# Substitutions in a nanobody designed against a Butyrivibrio sporulation protein

Target, a Butyrivibrio sporulation protein or possibly one domain of it: MKEFSPIITIHGNKELYIENFKKIYELRNELVKIMTDESIVNIKGNNLYVEYMNDSDIKIIGNLSEVKLSEV

Starting binder, a 126-residue nanobody: QVQLQESGGGLVQAGGSLRLSCAASGNISSYVWQGWYRQAPGKERELVASIDYGGSTYYADSVKGRFTISRDNAKNTVYLQMNSLKPEDTAVYYCAAVFLKRFSSRSPRYRLDEYWGQGTQVTVSS

Predicted complex (target, then binder):
Amino acid sequence: MKEFSPIITIHGNKELYIENFKKIYELRNELVKIMTDESIVNIKGNNLYVEYMNDSDIKIIGNLSEVKLSEV
Amino acid sequence: QVQLQESGGGLVQAGGSLRLSCAASGNISSYVWQGWYRQAPGKERELVASIDYGGSTYYADSVKGRFTISRDNAKNTVYLQMNSLKPEDTAVYYCAAVFLKRFSSRSPRYRLDEYWGQGTQVTVSS
């Protein structure tokens, strides 16, 4: 049975919060890729840092330049 | 400070295997992500494989089924097992590790401390 659907929240171009992610594919100061059950969230920017993280949720803060959802 | 030391590169015939190691030393508190990149002459550096703190792995399409990333937490070492090597796998391979480091004890924010190895050459002859 499928768990909860991922929720992606973006405030302006400064904050991005993902609920119910599954894997961290890449986590760099300028590039973050997060796998969810529905999509891979591709985040580009600069000065990216983490405000909150646990096993299923992550909040990225910084200057976001691109957020792209691609197929799993 | 954290230092990363790669080893295991070399020259191998096509179809052969190599195992790369990336040993970490220094003040190692918690990895959040580790990966192997490669860069061939005249090309951009590309992510080949990664492993996150929970042990979940990622592989580039060009290496799926042939390469395996693994981690030995007791030795603070990440491995890349490379099987069925092809001439197009020829590159300098770099390991990278990313740690979360709090800005201060009162800050809710973490910076991403990125560390890179010096690289190890893998050459696959036909």

The site lay mostly on target strands, spanning Lys22 to Arg28 and Tyr49 to Met53, plus Ile61 and neighboring loops. The binder's CDR1, CDR2 and framework covered the first stretch, while CDR3 reached from Arg28 and Asn29 across to Val50 and Glu51. Numbering is sequential along each chain and follows no antibody scheme.

All structures and outcomes were computed, and none was measured by experiment. Each trial modified the baseline, meaning the best design up to that point.

## Trial 1: L112I

In silico, the L112I variant's affinity improved over the baseline. In CDR3, Leu112 had rested against target Leu27, Arg28 and Asn29. Isoleucine kept the first two and reached Leu48, Tyr49 and Val50, while binder Val98 and Leu100 picked up target Leu27 and Met53, respectively. Branching nearer the backbone probably helped it fit between the two target stretches. L112I was carried forward.

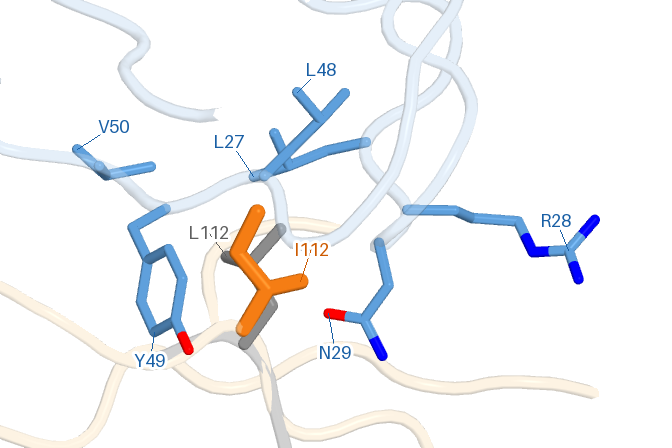
L112I near target Leu27 to Asn29 and Leu48 to Val50, with the old side chain gray, the new one orange and target residues blue. The close-ups each come from a single predicted structure, whose polar contacts are dashed; a bond that most other predictions lack is treated as absent in the text.

## Trial 2: E114Q

With E114Q, predicted binding fell sharply. Glu114 in CDR3 had formed a salt bridge with target Arg28 and a hydrogen bond to the Asn29 backbone. The variant could not be placed reliably on the target, so its contacts were unknown. Glutamine is similar in size but neutral, which suggested that the charge mattered. Glu114 stayed.

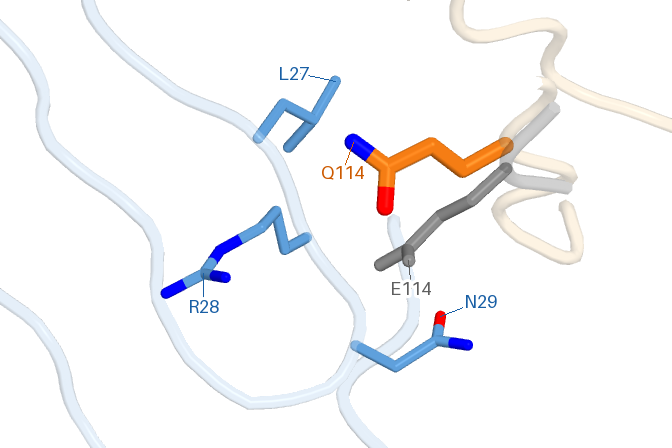
E114Q with target Leu27, Arg28 and Asn29.

## Trial 3: R111K

The R111K variant was expected to bind on par with the baseline. Both side chains only grazed target Tyr49, so exchanging one positive residue for another at this CDR3 position probably disturbed little. Arg111 was retained.

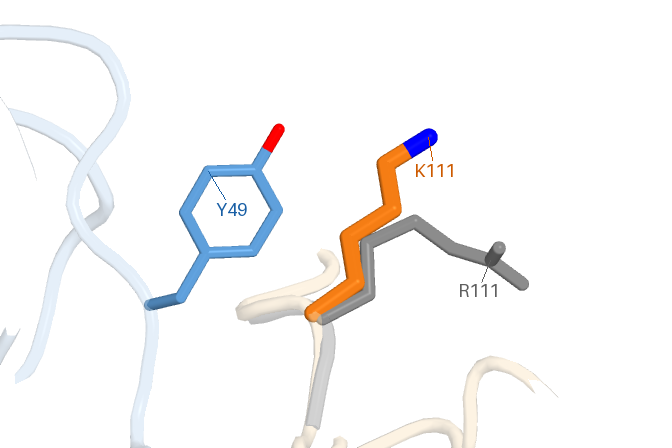
R111K beside target Tyr49.

## Trial 4: R109I

The modelled interaction was essentially unaffected by R109I. Arg109 in CDR3 had lain against target Tyr49, Glu51 and Ile61, forming a salt bridge with Glu51. Isoleucine kept only Tyr49 and Ile61, and binder Ile112 lost touch with target Leu48. The salt bridge appeared dispensable, perhaps because nonpolar packing compensated. The baseline did not change.

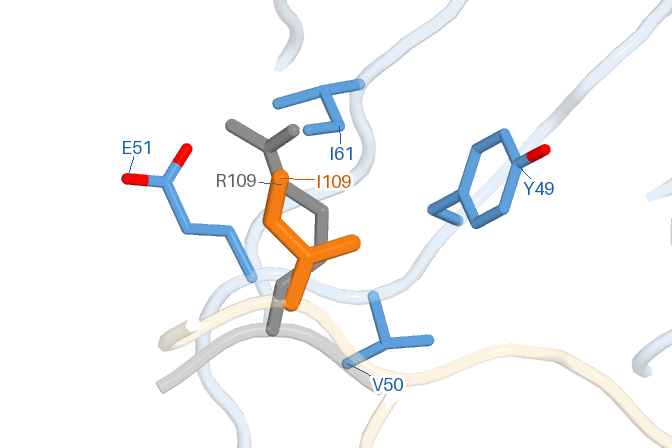
R109I with target Tyr49, Val50, Glu51 and Ile61.

## Trial 5: S50G

S50G looked neutral for predicted binding. Binder Ser50, in CDR2, had hydrogen-bonded to the backbone of target Tyr25, whereas glycine made no lasting contact. That bond may have been worth little, since water can also satisfy such polar groups. Serine stayed.

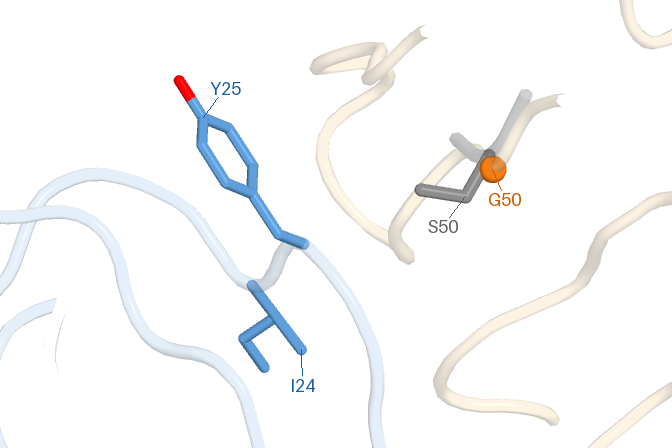
S50G near target Ile24 and Tyr25.

## Trial 6: Y58Q

Computed affinity declined with Y58Q. Both residues at this CDR2 position contacted target Tyr25, and the variant even gained a hydrogen bond from the binder's Thr57 backbone to target Lys23. A flat aromatic ring plausibly made a better partner for Tyr25 than a flexible, polar glutamine. The substitution was dropped.

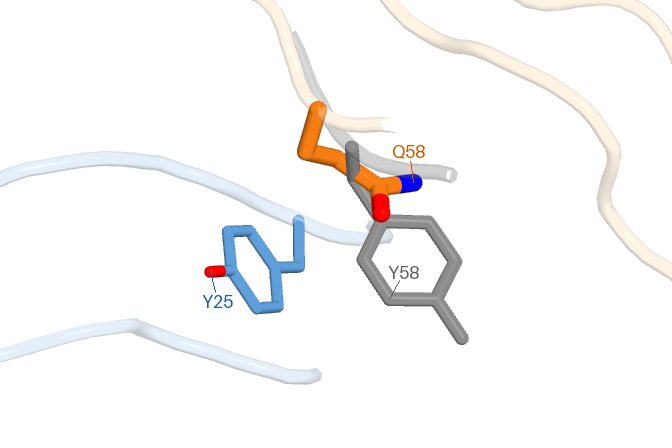
Y58Q beside target Tyr25.

## Trial 7: Y110V

Applying Y110V lowered predicted binding. Tyr110 in CDR3 had met target Val50 through both packing and a backbone-to-backbone hydrogen bond. Valine preserved the bond but lost the packing, probably because it was too short. A new contact between binder Tyr53 and target Met53 did not make up the difference, and Tyr110 remained.

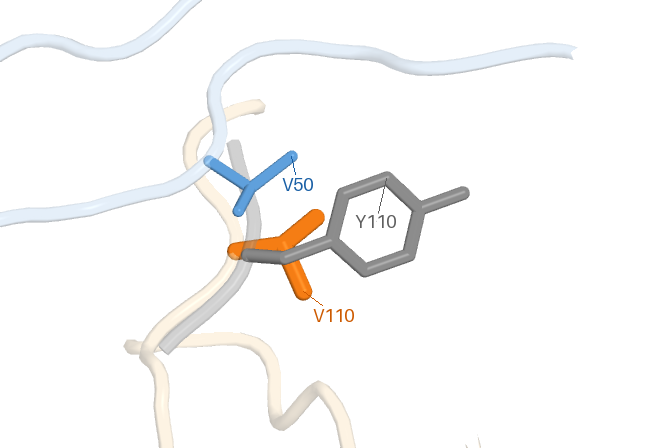
Y110V beside target Val50.

## Trial 8: E114L

The E114L variant was expected to bind far more weakly than the baseline. Leucine still touched target Arg28 but made neither the salt bridge nor the hydrogen bond to Asn29. Binder Ile112 also lost target Leu48 and Trp116 lost Arg28, although binder Tyr53 gained Met53. As with glutamine, removing the charge seemed costly. The variant was discarded.

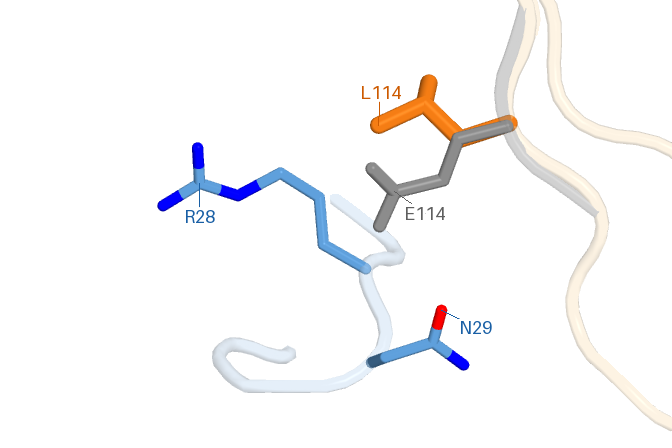
E114L with target Arg28 and Asn29.

## Trial 9: S50F

The modelled interaction suffered with S50F. Phenylalanine traded serine's hydrogen bond for packing against target Tyr25, and binder Leu100 gained target Leu27. However, binder Trp33 lost its packing on Tyr25 and Glu26, and Asp52 lost its bond to the target's Ile24 backbone. Since glycine had been tolerated, crowding was a likelier cause than the missing hydroxyl. Ser50 was kept.

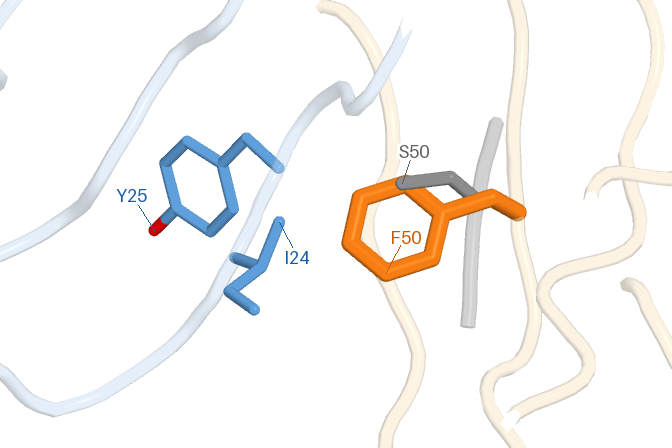
S50F near target Ile24 and Tyr25.

## Trial 10: Y110M

Y110M appeared to help binding in the model. Like tyrosine, methionine packed against target Val50 and kept the backbone hydrogen bond, so the contacts alone did not explain the gain. Its flexible chain may have fitted more snugly while supplying the reach that valine lacked. Y110M joined L112I in the baseline.

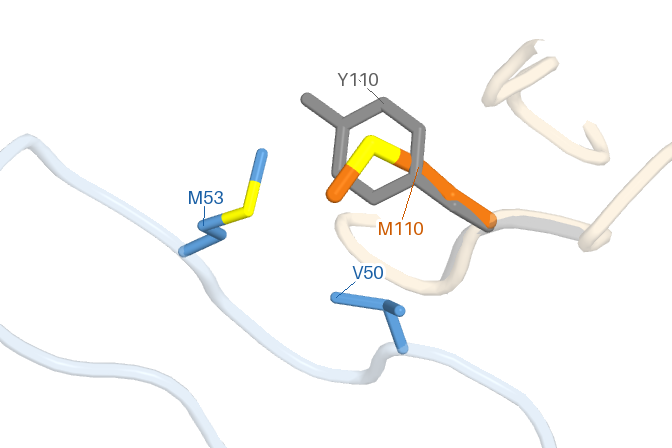
Y110M with target Val50 and Met53.

## Trial 11: I112L

In silico, affinity declined with the reversion I112L. Leucine held target Leu27, Arg28 and Asn29 and added a hydrogen bond from its backbone to Asn29, but gave up Leu48, Tyr49 and Val50. This mirrored the first trial and supported the value of bridging both stretches. Ile112 stayed.

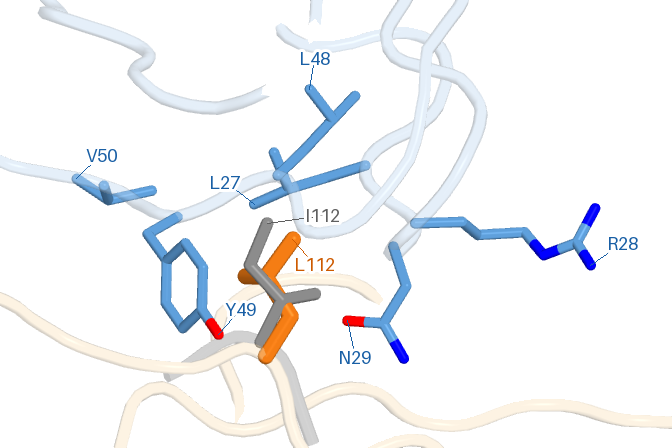
I112L near target Leu27 to Asn29 and Leu48 to Val50.

## Trial 12: G54K

Adding G54K raised predicted binding. Binder Gly54, in CDR2, had made no consistent contact. Lysine hydrogen-bonded to the backbones of target Lys22 and Asp55 and lay against Asp55. Its length probably let the amino group reach otherwise unused backbone oxygens, with the nearby acid offering a favorable setting. G54K was carried forward.

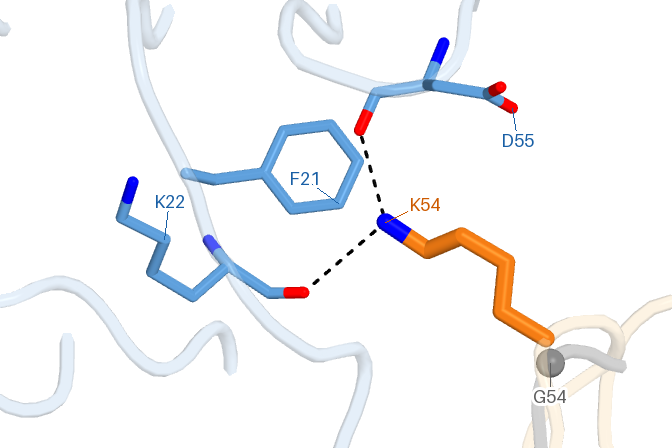
G54K with target Phe21, Lys22 and Asp55.

## Trial 13: R109I

On this newer baseline, R109I was again expected to leave binding about level. Isoleucine kept the packing against target Tyr49 and Ile61 and lost the salt bridge to Glu51, reinforcing the inference that this charge pair was optional. Arg109 remained.

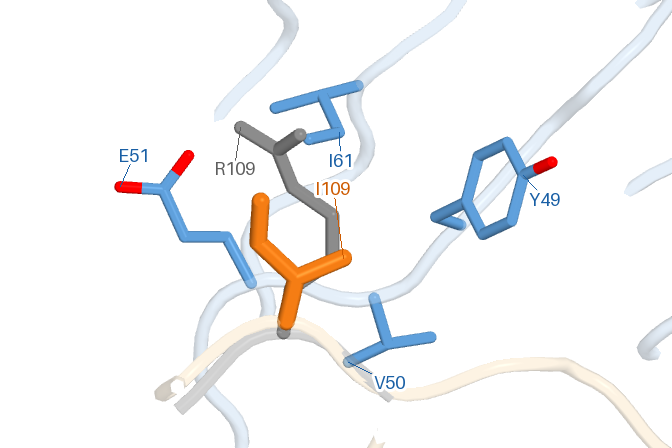
R109I with target Tyr49, Val50, Glu51 and Ile61.

## Trial 14: E114D

The computed interaction suffered with E114D, though less severely than it had with the neutral replacements. Aspartate kept the salt bridge to target Arg28 but lost glutamate's packing and its hydrogen bonds to Asn29. Binder Asp52 also stopped packing against target Ile24. One carbon shorter, aspartate apparently supplied the charge without the reach. Glu114 was retained.

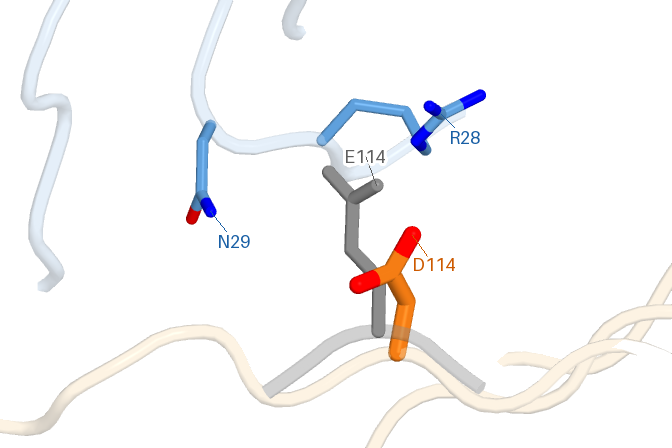
E114D with target Arg28 and Asn29.

## Trial 15: Y53F+S56G

Together, Y53F+S56G in CDR2 seemed to strengthen predicted binding. Binder Phe53 kept tyrosine's contacts with target Ile24 and Met53, and packed against Asp55 in place of a hydrogen bond. Gly56 only brushed target Lys23, where serine had rested, but the neighboring Thr57 backbone now hydrogen-bonded to that lysine. Binder Pro108 also gained target Glu51. The loop may have settled more favorably, but neither substitution was tested alone, so the credit could not be divided. Both were carried forward.

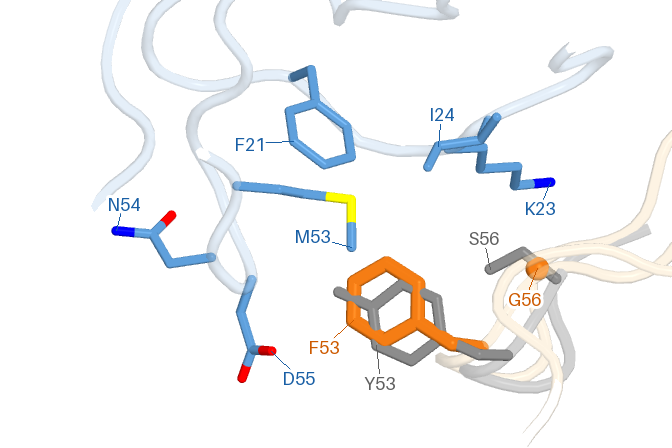
Y53F+S56G with target Phe21, Lys23, Ile24, Met53, Asn54 and Asp55.

## Trial 16: S50T

Computed affinity fell below the baseline with S50T. Threonine kept the hydrogen bond to target Tyr25 and added packing there, while binder Val32 gained target Leu27. However, framework Tyr37 lost its hydrogen bond to target Arg28. In line with the glycine and phenylalanine results, even an extra methyl group may have shifted the fit. Serine stayed.

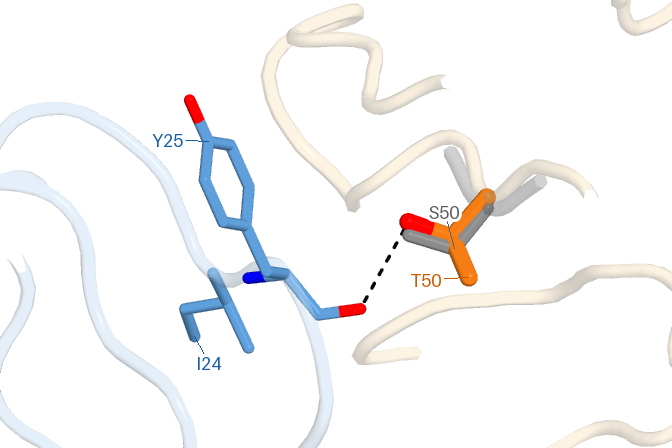
S50T near target Ile24 and Tyr25.

## The final design

The best design came from trial 15 and carried Y53F+G54K+S56G+Y110M+L112I. It was predicted to bind far better than the start, with a confidently modelled interface.

Final sequence: QVQLQESGGGLVQAGGSLRLSCAASGNISSYVWQGWYRQAPGKERELVASIDFKGGTYYADSVKGRFTISRDNAKNTVYLQMNSLKPEDTAVYYCAAVFLKRFSSRSPRMRIDEYWGQGTQVTVSS

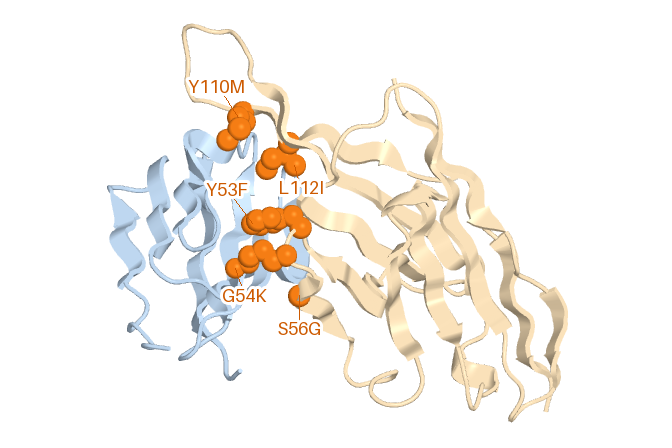
The final complex, with the target pale blue, the binder pale orange and side chains that differ from the start as orange spheres.

## What this target wants from a binder

In CDR3, the predictions favored glutamate at 114, with both the charge for target Arg28 and the length for Asn29. They favored isoleucine over leucine at 112, bridging target Leu27 and Val50, and a long, flexible, nonpolar methionine at 110 against Val50. Positions 109 and 111 tolerated the replacements tried.

In CDR2, they favored a small residue at 50, an aromatic ring at 58 against target Tyr25, and lysine at 54 reaching target Lys22 and Asp55. Phe53 and Gly56 were supported only as a pair. Binder Trp33, Tyr37 and Asp52 also held the target's Ile24 to Arg28 stretch, but were never varied.

The predictions argued most strongly against neutralizing Glu114. They also disfavored shortening it, enlarging Ser50, placing valine at 110, or trading the ring at 58 for glutamine.